# Reshaping a nanobody against a CdiI immunity protein

The surface this nanobody covers is a mostly helical face, bordered by a short strand and the two ends of the chain. It belongs to a CdiI immunity protein domain-containing protein from Alphaproteobacteria. Every structure and change in binding described here is a prediction, not a measurement.

Target sequence: MKLYRDEHNDPRAEAEGDLAILAAYLESDVQEDKEAAIELLQFLERKHGERIGNAYSITFDDKYVSIEPLHDAEGVQKIGRNIFFQAVEAWIVFISD

Starting nanobody: QVQLVESGGGLVQAGGSLRLSCAASGITISGYQMGWYRQAPGKERELVAGINSQVDIDYYADSVKGRFTISRDNAKNTVYLQMNSLKPEDTAVYYCAAKRFLILNAEYWGQGTQVTVSS

This is the structural model for those sequences.
Amino acid sequence: MKLYRDEHNDPRAEAEGDLAILAAYLESDVQEDKEAAIELLQFLERKHGERIGNAYSITFDDKYVSIEPLHDAEGVQKIGRNIFFQAVEAWIVFISD
Amino acid sequence: QVQLVESGGGLVQAGGSLRLSCAASGITISGYQMGWYRQAPGKERELVAGINSQVDIDYYADSVKGRFTISRDNAKNTVYLQMNSLKPEDTAVYYCAAKRFLILNAEYWGQGTQVTVSS
């Protein structure tokens, strides 16, 4: 996953494979909202929670983070909890500067 | 006791290269978001590059993208910054940082290493 700012200085994430939906989630539903990103880590720690954003619904359980496109429930993908934690931490560092 | 020790700074001609090292002790770098920051006189400290070794995540400031490469060696507990095609605008003190959020919220900084790029 590569984090960068586009020509409008908006934060973006580029990833392939299993990380593609997580990259899309970060740039569409988290963006510059550091408080939202911290809240996601709190839900992850609690192994429970749901947030409905601009383009996705995200849910947390004891094994996975599930990211579901709002208009395509069959597009839901499960992300490992440690992978999600590392990516959101990196995003928080990136957008804080 | 946590220590981050930067080395590899110095004086270099524009167009030249330097490799910075950040040797960590008291922490295992794989547990942290590792990064290089820089501060020029009279300016705020800015992120240069960041890396996460558990997942393939890295990022760069636009001003250094394509010229600088961050890397790590977990066996040596060390993070590197390869700086190529150096410009006078890259002149700054370069700091290594280790950051972690939530329950184990922690932020550690090195003492910095001076990089001076002459025209």

Numbering is sequential along each chain, with no antibody scheme. Each trial swaps binder residues in the running best, which stays unchanged unless the variant beats it.

## Trial 1: Asp58Asn and Phe101Tyr

In CDR2, Asp58 forms a salt bridge with target Lys2 and backbone hydrogen bonds with Met1 and Leu3. In CDR3, Phe101 rests against target Glu89, Ile92 and Val93. Is predicted binding better after these swaps, or not?

Result: Not. It is worse, and the variant has no reliable pose. Losing a charge or adding a hydroxyl beside nonpolar surface could be responsible.

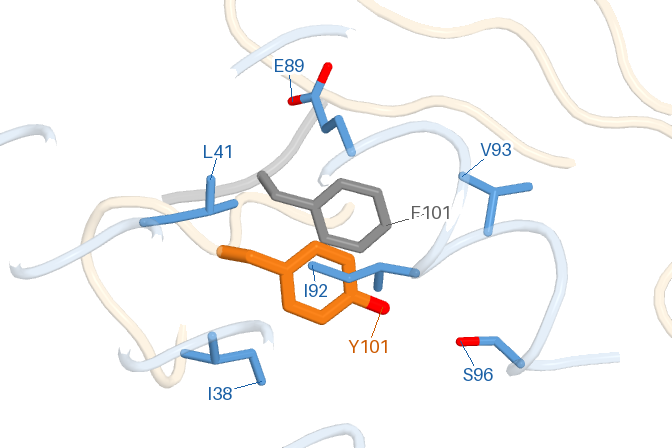
Phe101Tyr near target Glu89, Ile92 and Val93, with the old side chain gray, the new one orange and target residues blue. These views use one predicted model apiece and draw its polar contacts as dashes; only those that persist from model to model count as bonds in the text.

## Trial 2: Ile57Trp

Ile57 in CDR2 nestles against target Met1, Leu3 and Ala87. For predicted binding, is tryptophan here an upgrade or a downgrade?

Result: A large downgrade, with no dependable placement on the target. The broad indole ring is probably too bulky for the space isoleucine fills.

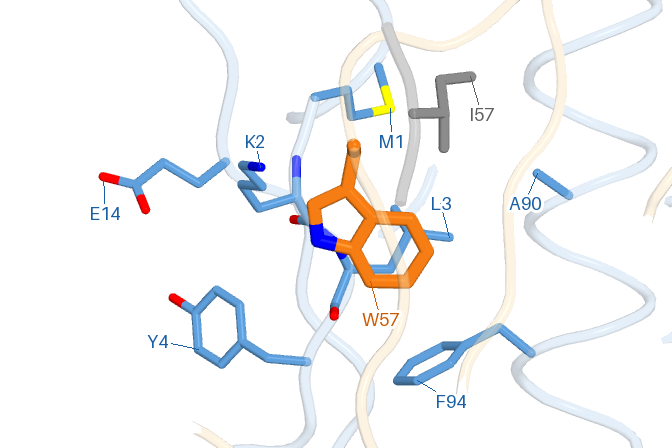
Ile57Trp laid onto the earlier pose, near target Met1, Lys2 and Leu3.

## Trial 3: Asn52Leu and Leu102Ala

Asn52 in CDR2 hydrogen-bonds to target Gln86, while Leu102 in CDR3 touches target Leu41. Should we worry about binding with these swaps?

Result: Yes, it is predicted to worsen sharply, and the pose becomes uncertain. Leucine's side chain cannot hydrogen-bond, and alanine offers little reach, so either swap might be costly.

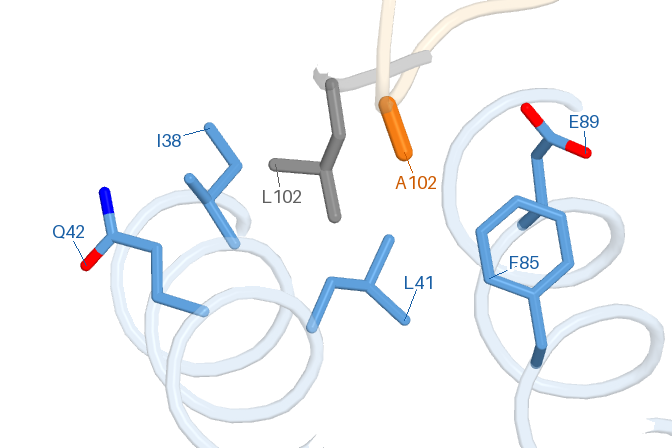
Leu102Ala near target Ile38, Leu41 and Phe85.

## Trial 4: Leu102Ile

Leu102, the contact with target Leu41, becomes an isomer that branches closer to the backbone. Is there any binding penalty?

Result: None; the prediction is a bonus, and this becomes the running best. Ile102 lies against target Phe85. Elsewhere, the binder's Tyr37 gains a hydrogen bond and its Lys99 a salt bridge, both with target Asp97. The new shape may seat the loop better and bring these distant partners together.

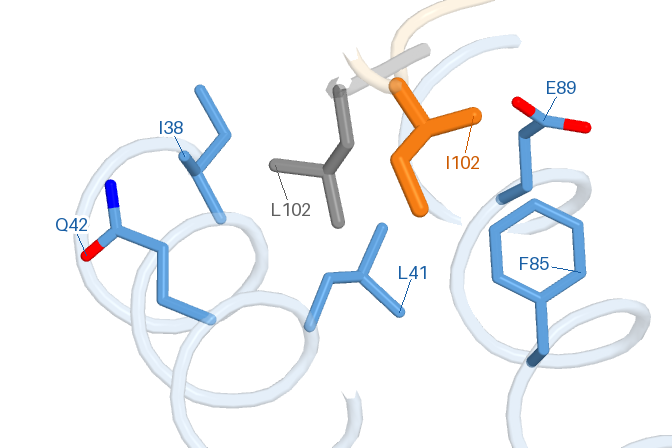
Leu102Ile near target Leu41 and Phe85.

## Trial 5: Gly31Asp and Lys99Leu

Gly31 in CDR1 has no lasting target contact. Lys99 in CDR3 touches target Val93 and pairs with Asp97. Is binding impaired by these swaps?

Result: Yes, severely in the prediction, which finds no convincing pose. Leucine cannot keep the salt bridge, and replacing a flexible glycine may also strain CDR1.

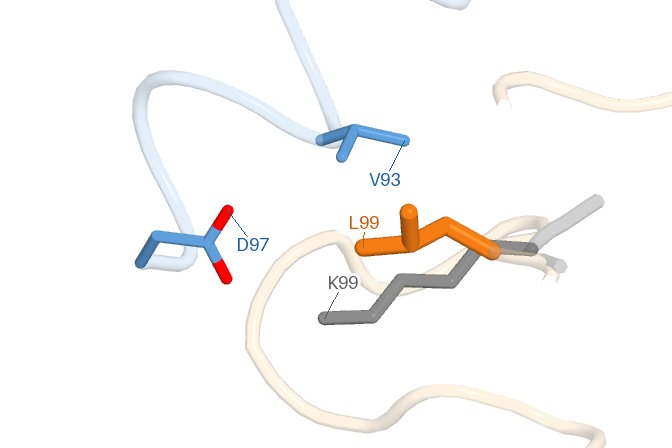
Lys99Leu laid onto the earlier pose, near target Val93 and Asp97.

## Trial 6: Ser53Pro and Asp56Pro

Within CDR2, Ser53 makes no consistent contact, while Asp56 bonds backbone to backbone with target Met1. Is predicted binding better with both prolines, or not?

Result: Not. It is far worse, without a trustworthy pose. Proline restricts the backbone and lacks an amide hydrogen, so the pair may distort the loop.

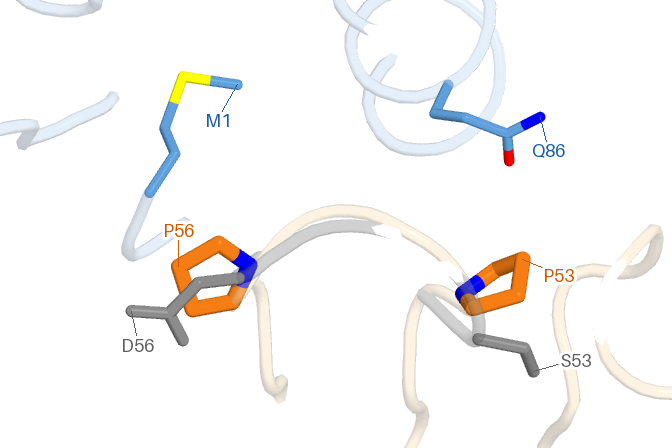
Ser53Pro and Asp56Pro with target Met1 and Gln86.

## Trial 7: Gln54Asp and Phe101Leu

Gln54 in CDR2 hydrogen-bonds to target Asn82 and touches Gln86. Phe101 covers target Glu89, Ile92 and Val93, with a backbone bond to Glu89. Is this variant an upgrade or a downgrade?

Result: A predicted downgrade. Asp54 bonds to target Gln86 instead, and Leu101 only grazes Glu89 and Val93. The binder's Ile102 moves to target Ile92, while its Ile103 takes over Phe85. The looser hold at 101 may matter, but the swaps' effects cannot be separated.

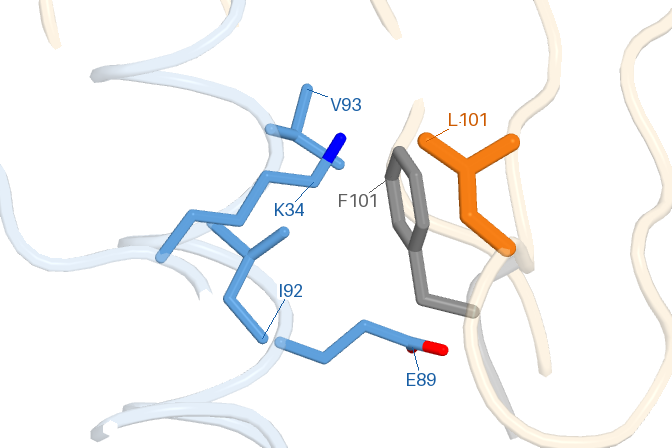
Phe101Leu near target Glu89, Ile92 and Val93.

## Trial 8: Val55Thr and Asp56Ile

Val55 in CDR2 leans on target Gln86, and Asp56 has its backbone bond to target Met1. Should we worry about binding here?

Result: Yes, it is expected to fall steeply, and no clear pose emerges. Threonine makes a nonpolar contact more polar, while branched isoleucine may disfavor the turn that aspartate allows.

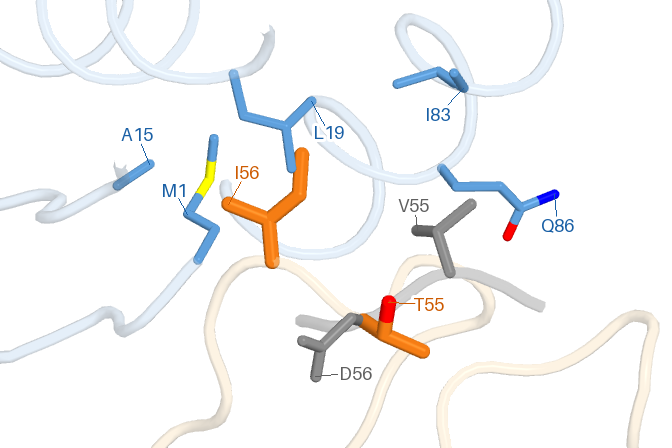
Val55Thr and Asp56Ile laid onto the earlier pose, near target Met1, Ile83 and Gln86.

## Trial 9: Asp58Glu

Asp58 pairs with target Lys2 and bonds to the backbone of Met1 and Leu3. Glutamate carries the same charge one carbon farther out. Is there any binding penalty?

Result: Yes, a predicted penalty. Glu58 keeps the salt bridge and the Leu3 bond but loses the Met1 bond and the close packing against Lys2. The extra length seems to loosen the fit and offer nothing in return.

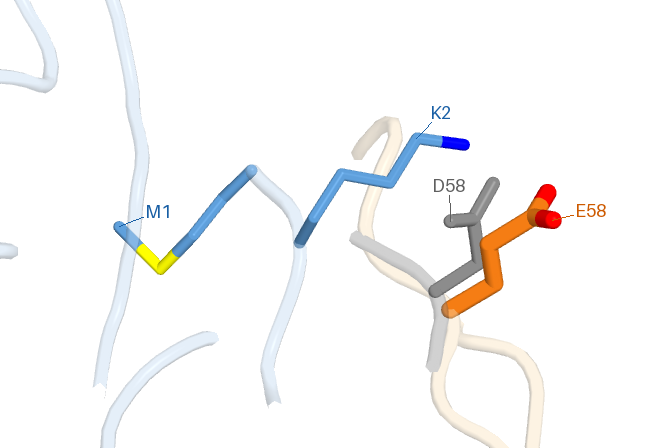
Asp58Glu with target Met1 and Lys2.

## Trial 10: Asp58Trp and Arg100Lys

Asp58 still holds target Met1, Lys2 and Leu3, while Arg100 in CDR3 only brushes target Glu89. Is binding impaired by these swaps?

Result: Not at all; it is predicted to improve, and both swaps enter the running best. Trp58 gives up the salt bridge and the Met1 bond, keeps the Leu3 backbone bond, and spreads over target Leu3, Ala90, Val93 and Phe94. Lys100 remains marginal.

The binder's Ser30 and Ser53 gain backbone bonds to target Gln86, and its Asn52 switches to that residue's backbone. Binder Gln54 lets go of its bond to target Asn82. Burying the nonpolar patch under a large ring is the likeliest benefit, though tryptophan is not tested alone.

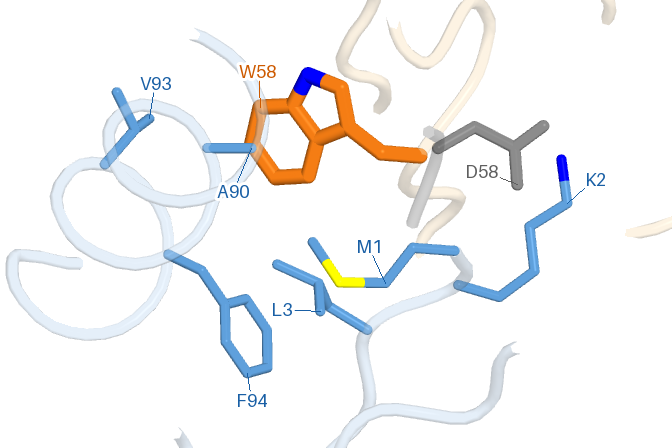
Asp58Trp near target Leu3, Ala90, Val93 and Phe94.

## Trial 11: Ile57Val and Phe101Gln

Ile57 now makes a backbone bond to target Lys2, and Phe101 still covers target Glu89, Ile92 and Val93. Is predicted binding better after these swaps, or not?

Result: Not. It is much worse, and the pose is unreliable. Polar glutamine may suit Ile92 and Val93 poorly, though the smaller valine could contribute.

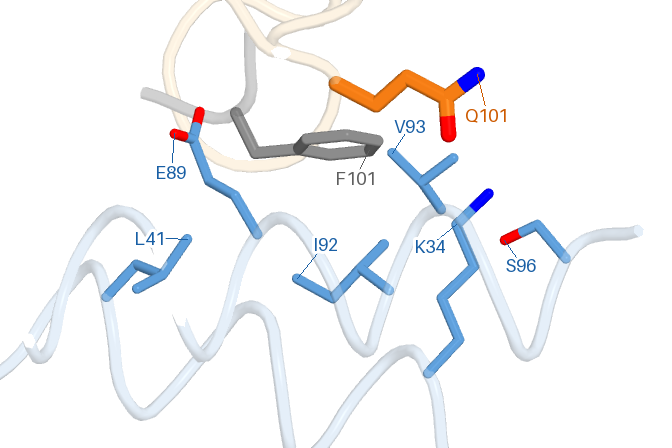
Phe101Gln laid onto the earlier pose, near target Glu89, Ile92 and Val93.

## Trial 12: Gln54Ile and Phe101Tyr

Gln54 now lies along target Asn82, Ile83 and Gln86, with a backbone bond to Gln86. Phe101 occupies its site by target Glu89, Ile92 and Val93. Is this variant an upgrade or a downgrade?

Result: A large predicted downgrade, and the binder shifts. Tyr101 lands on target Leu44, Glu45 and Phe85, while Ile54 bonds to the Met1 backbone and touches Ile83, Gln86 and Ala87. The binder's Ser30 and Gln33 lose their bonds to target Gln86. The new contacts apparently cannot replace the old arrangement, and either swap could cause the move.

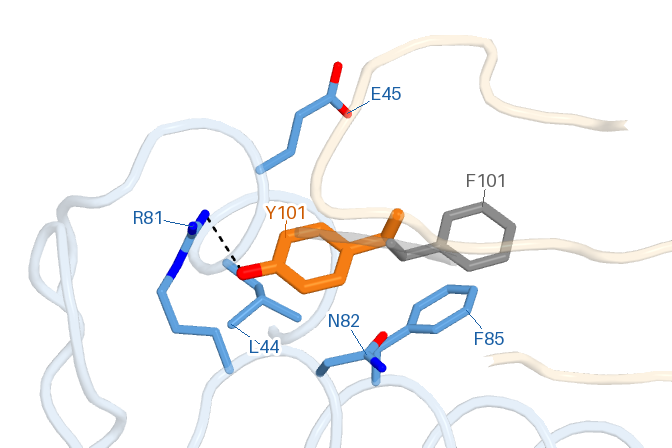
Phe101Tyr with the old binder laid onto the new pose, near target Leu44, Glu45 and Phe85.

## Trial 13: Trp58Met and Lys99Tyr

Trp58 covers target Leu3, Ala90, Val93 and Phe94. Lys99 now only skims target Glu89, Val93 and Asp97. Should we worry about binding with these swaps?

Result: Yes, a large loss is predicted, with no credible pose. Slender methionine probably covers less of the patch, and tyrosine may crowd the base of CDR3.

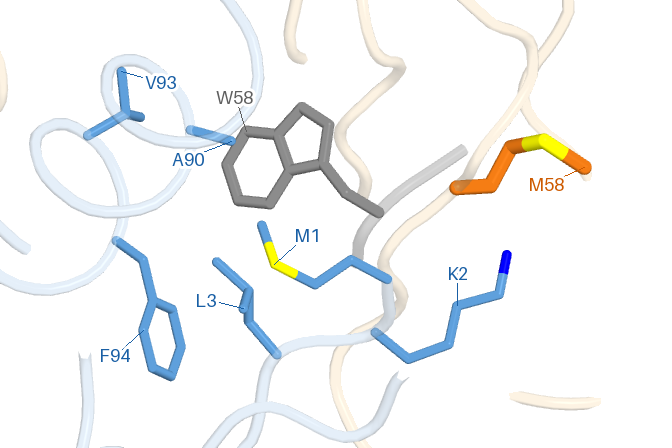
Trp58Met laid onto the earlier pose, near target Leu3, Ala90, Val93 and Phe94.

## Trial 14: Lys100Arg and Phe101Leu

Lys100 hardly reaches target Glu89. Phe101 bonds to that residue through its backbone and packs against it, Ile92 and Val93. Is there any binding penalty from these swaps?

Result: None; a bonus is predicted, and both join the running best. The restored Arg100 lies against target Phe85. Leu101 keeps the backbone bond and the contacts with Glu89 and Ile92, and the binder's Ile102 gains target Leu41.

Leu101 is also part of the losing variant in trial 7, where it sits loosely. Its value therefore seems to depend on the surrounding residues, and it cannot take sole credit here.

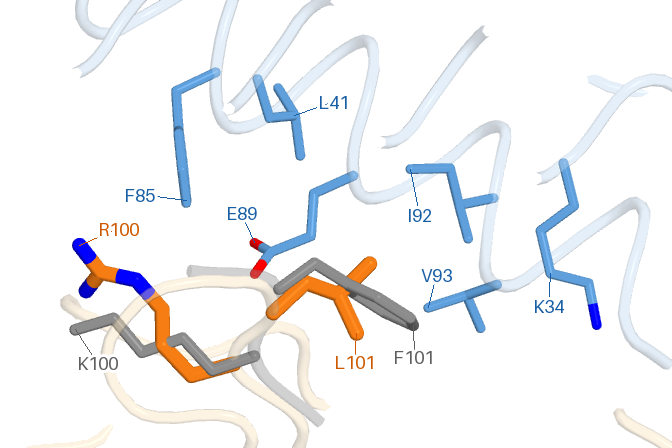
Lys100Arg and Phe101Leu near target Phe85, Glu89 and Ile92.

## Trial 15: Ser53Pro

Ser53 now hydrogen-bonds to target Gln86 through its backbone and its side chain. Is binding impaired by proline alone?

Result: Yes, heavily in the prediction. Pro53 scarcely meets Gln86. The binder's Ser30 also loses Gln86, its Leu47 stops packing against target Asp97, and its Trp58 loses target Phe94. With neither a hydroxyl nor an amide hydrogen, proline probably breaks the local bonding and unsettles the wider interface.

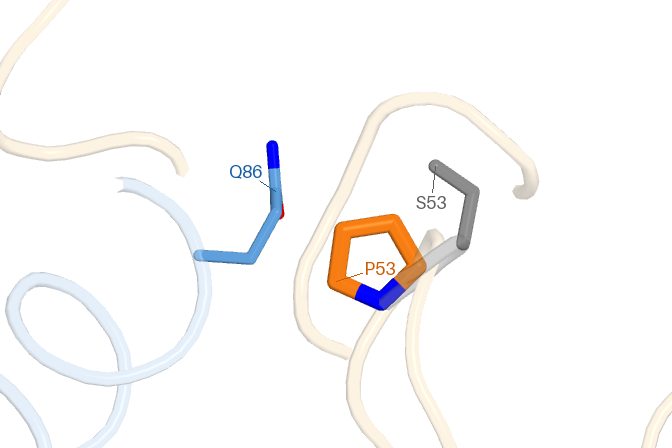
Ser53Pro beside target Gln86.

## Trial 16: Ser53Pro and Ile103Arg

Ser53 bonds to target Gln86, and Ile103 in CDR3 rests against target Glu45. Is predicted binding better after these swaps, or not?

Result: Not. It is far worse, and the pose is in doubt. Arginine could in principle pair with Glu45, but Pro53 is damaging alone, so little can be learned about position 103.

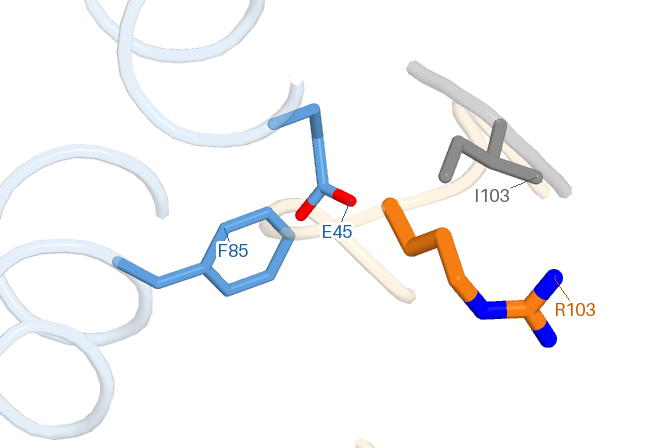
Ile103Arg laid onto the earlier pose, near target Glu45 and Phe85.

## What this target wants

The overall best comes from trial 14. It differs from the start by Asp58Trp, Phe101Leu and Leu102Ile, has a confidently modelled interface, and is predicted to bind far better.

Final nanobody: QVQLVESGGGLVQAGGSLRLSCAASGITISGYQMGWYRQAPGKERELVAGINSQVDIWYYADSVKGRFTISRDNAKNTVYLQMNSLKPEDTAVYYCAAKRLIILNAEYWGQGTQVTVSS

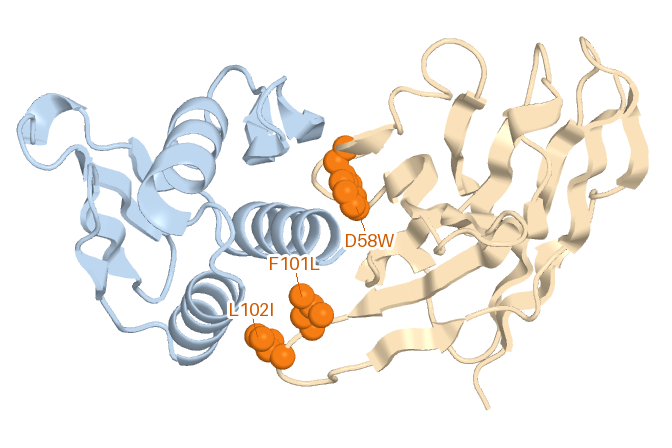
The final complex, with the target pale blue, the binder pale orange and the changed side chains as orange spheres.

The predictions favor a large aromatic side chain at binder position 58, covering target Leu3, Ala90, Val93 and Phe94 while keeping the backbone bond to Leu3. In CDR3 they favor nonpolar residues, with Leu101 against target Glu89 and Ile92, Ile102 against Ile38 and Leu41, and Ile103 against Glu45. Beside them, the binder's Arg100 meets target Phe85.

They also favor keeping hydrogen-bonding partners around target Gln86. The binder's Gln33, Asn52 and Ser53 supply polar side chains, and the backbones of Ser30, Ser53 and Gln54 complete the network.

The clearest swaps to avoid, each predicted to weaken binding alone, are proline at binder position 53, tryptophan at 57 and glutamate at 58. Variants with tyrosine or glutamine at 101, or without lysine at 99, also fare poorly, though always alongside another swap.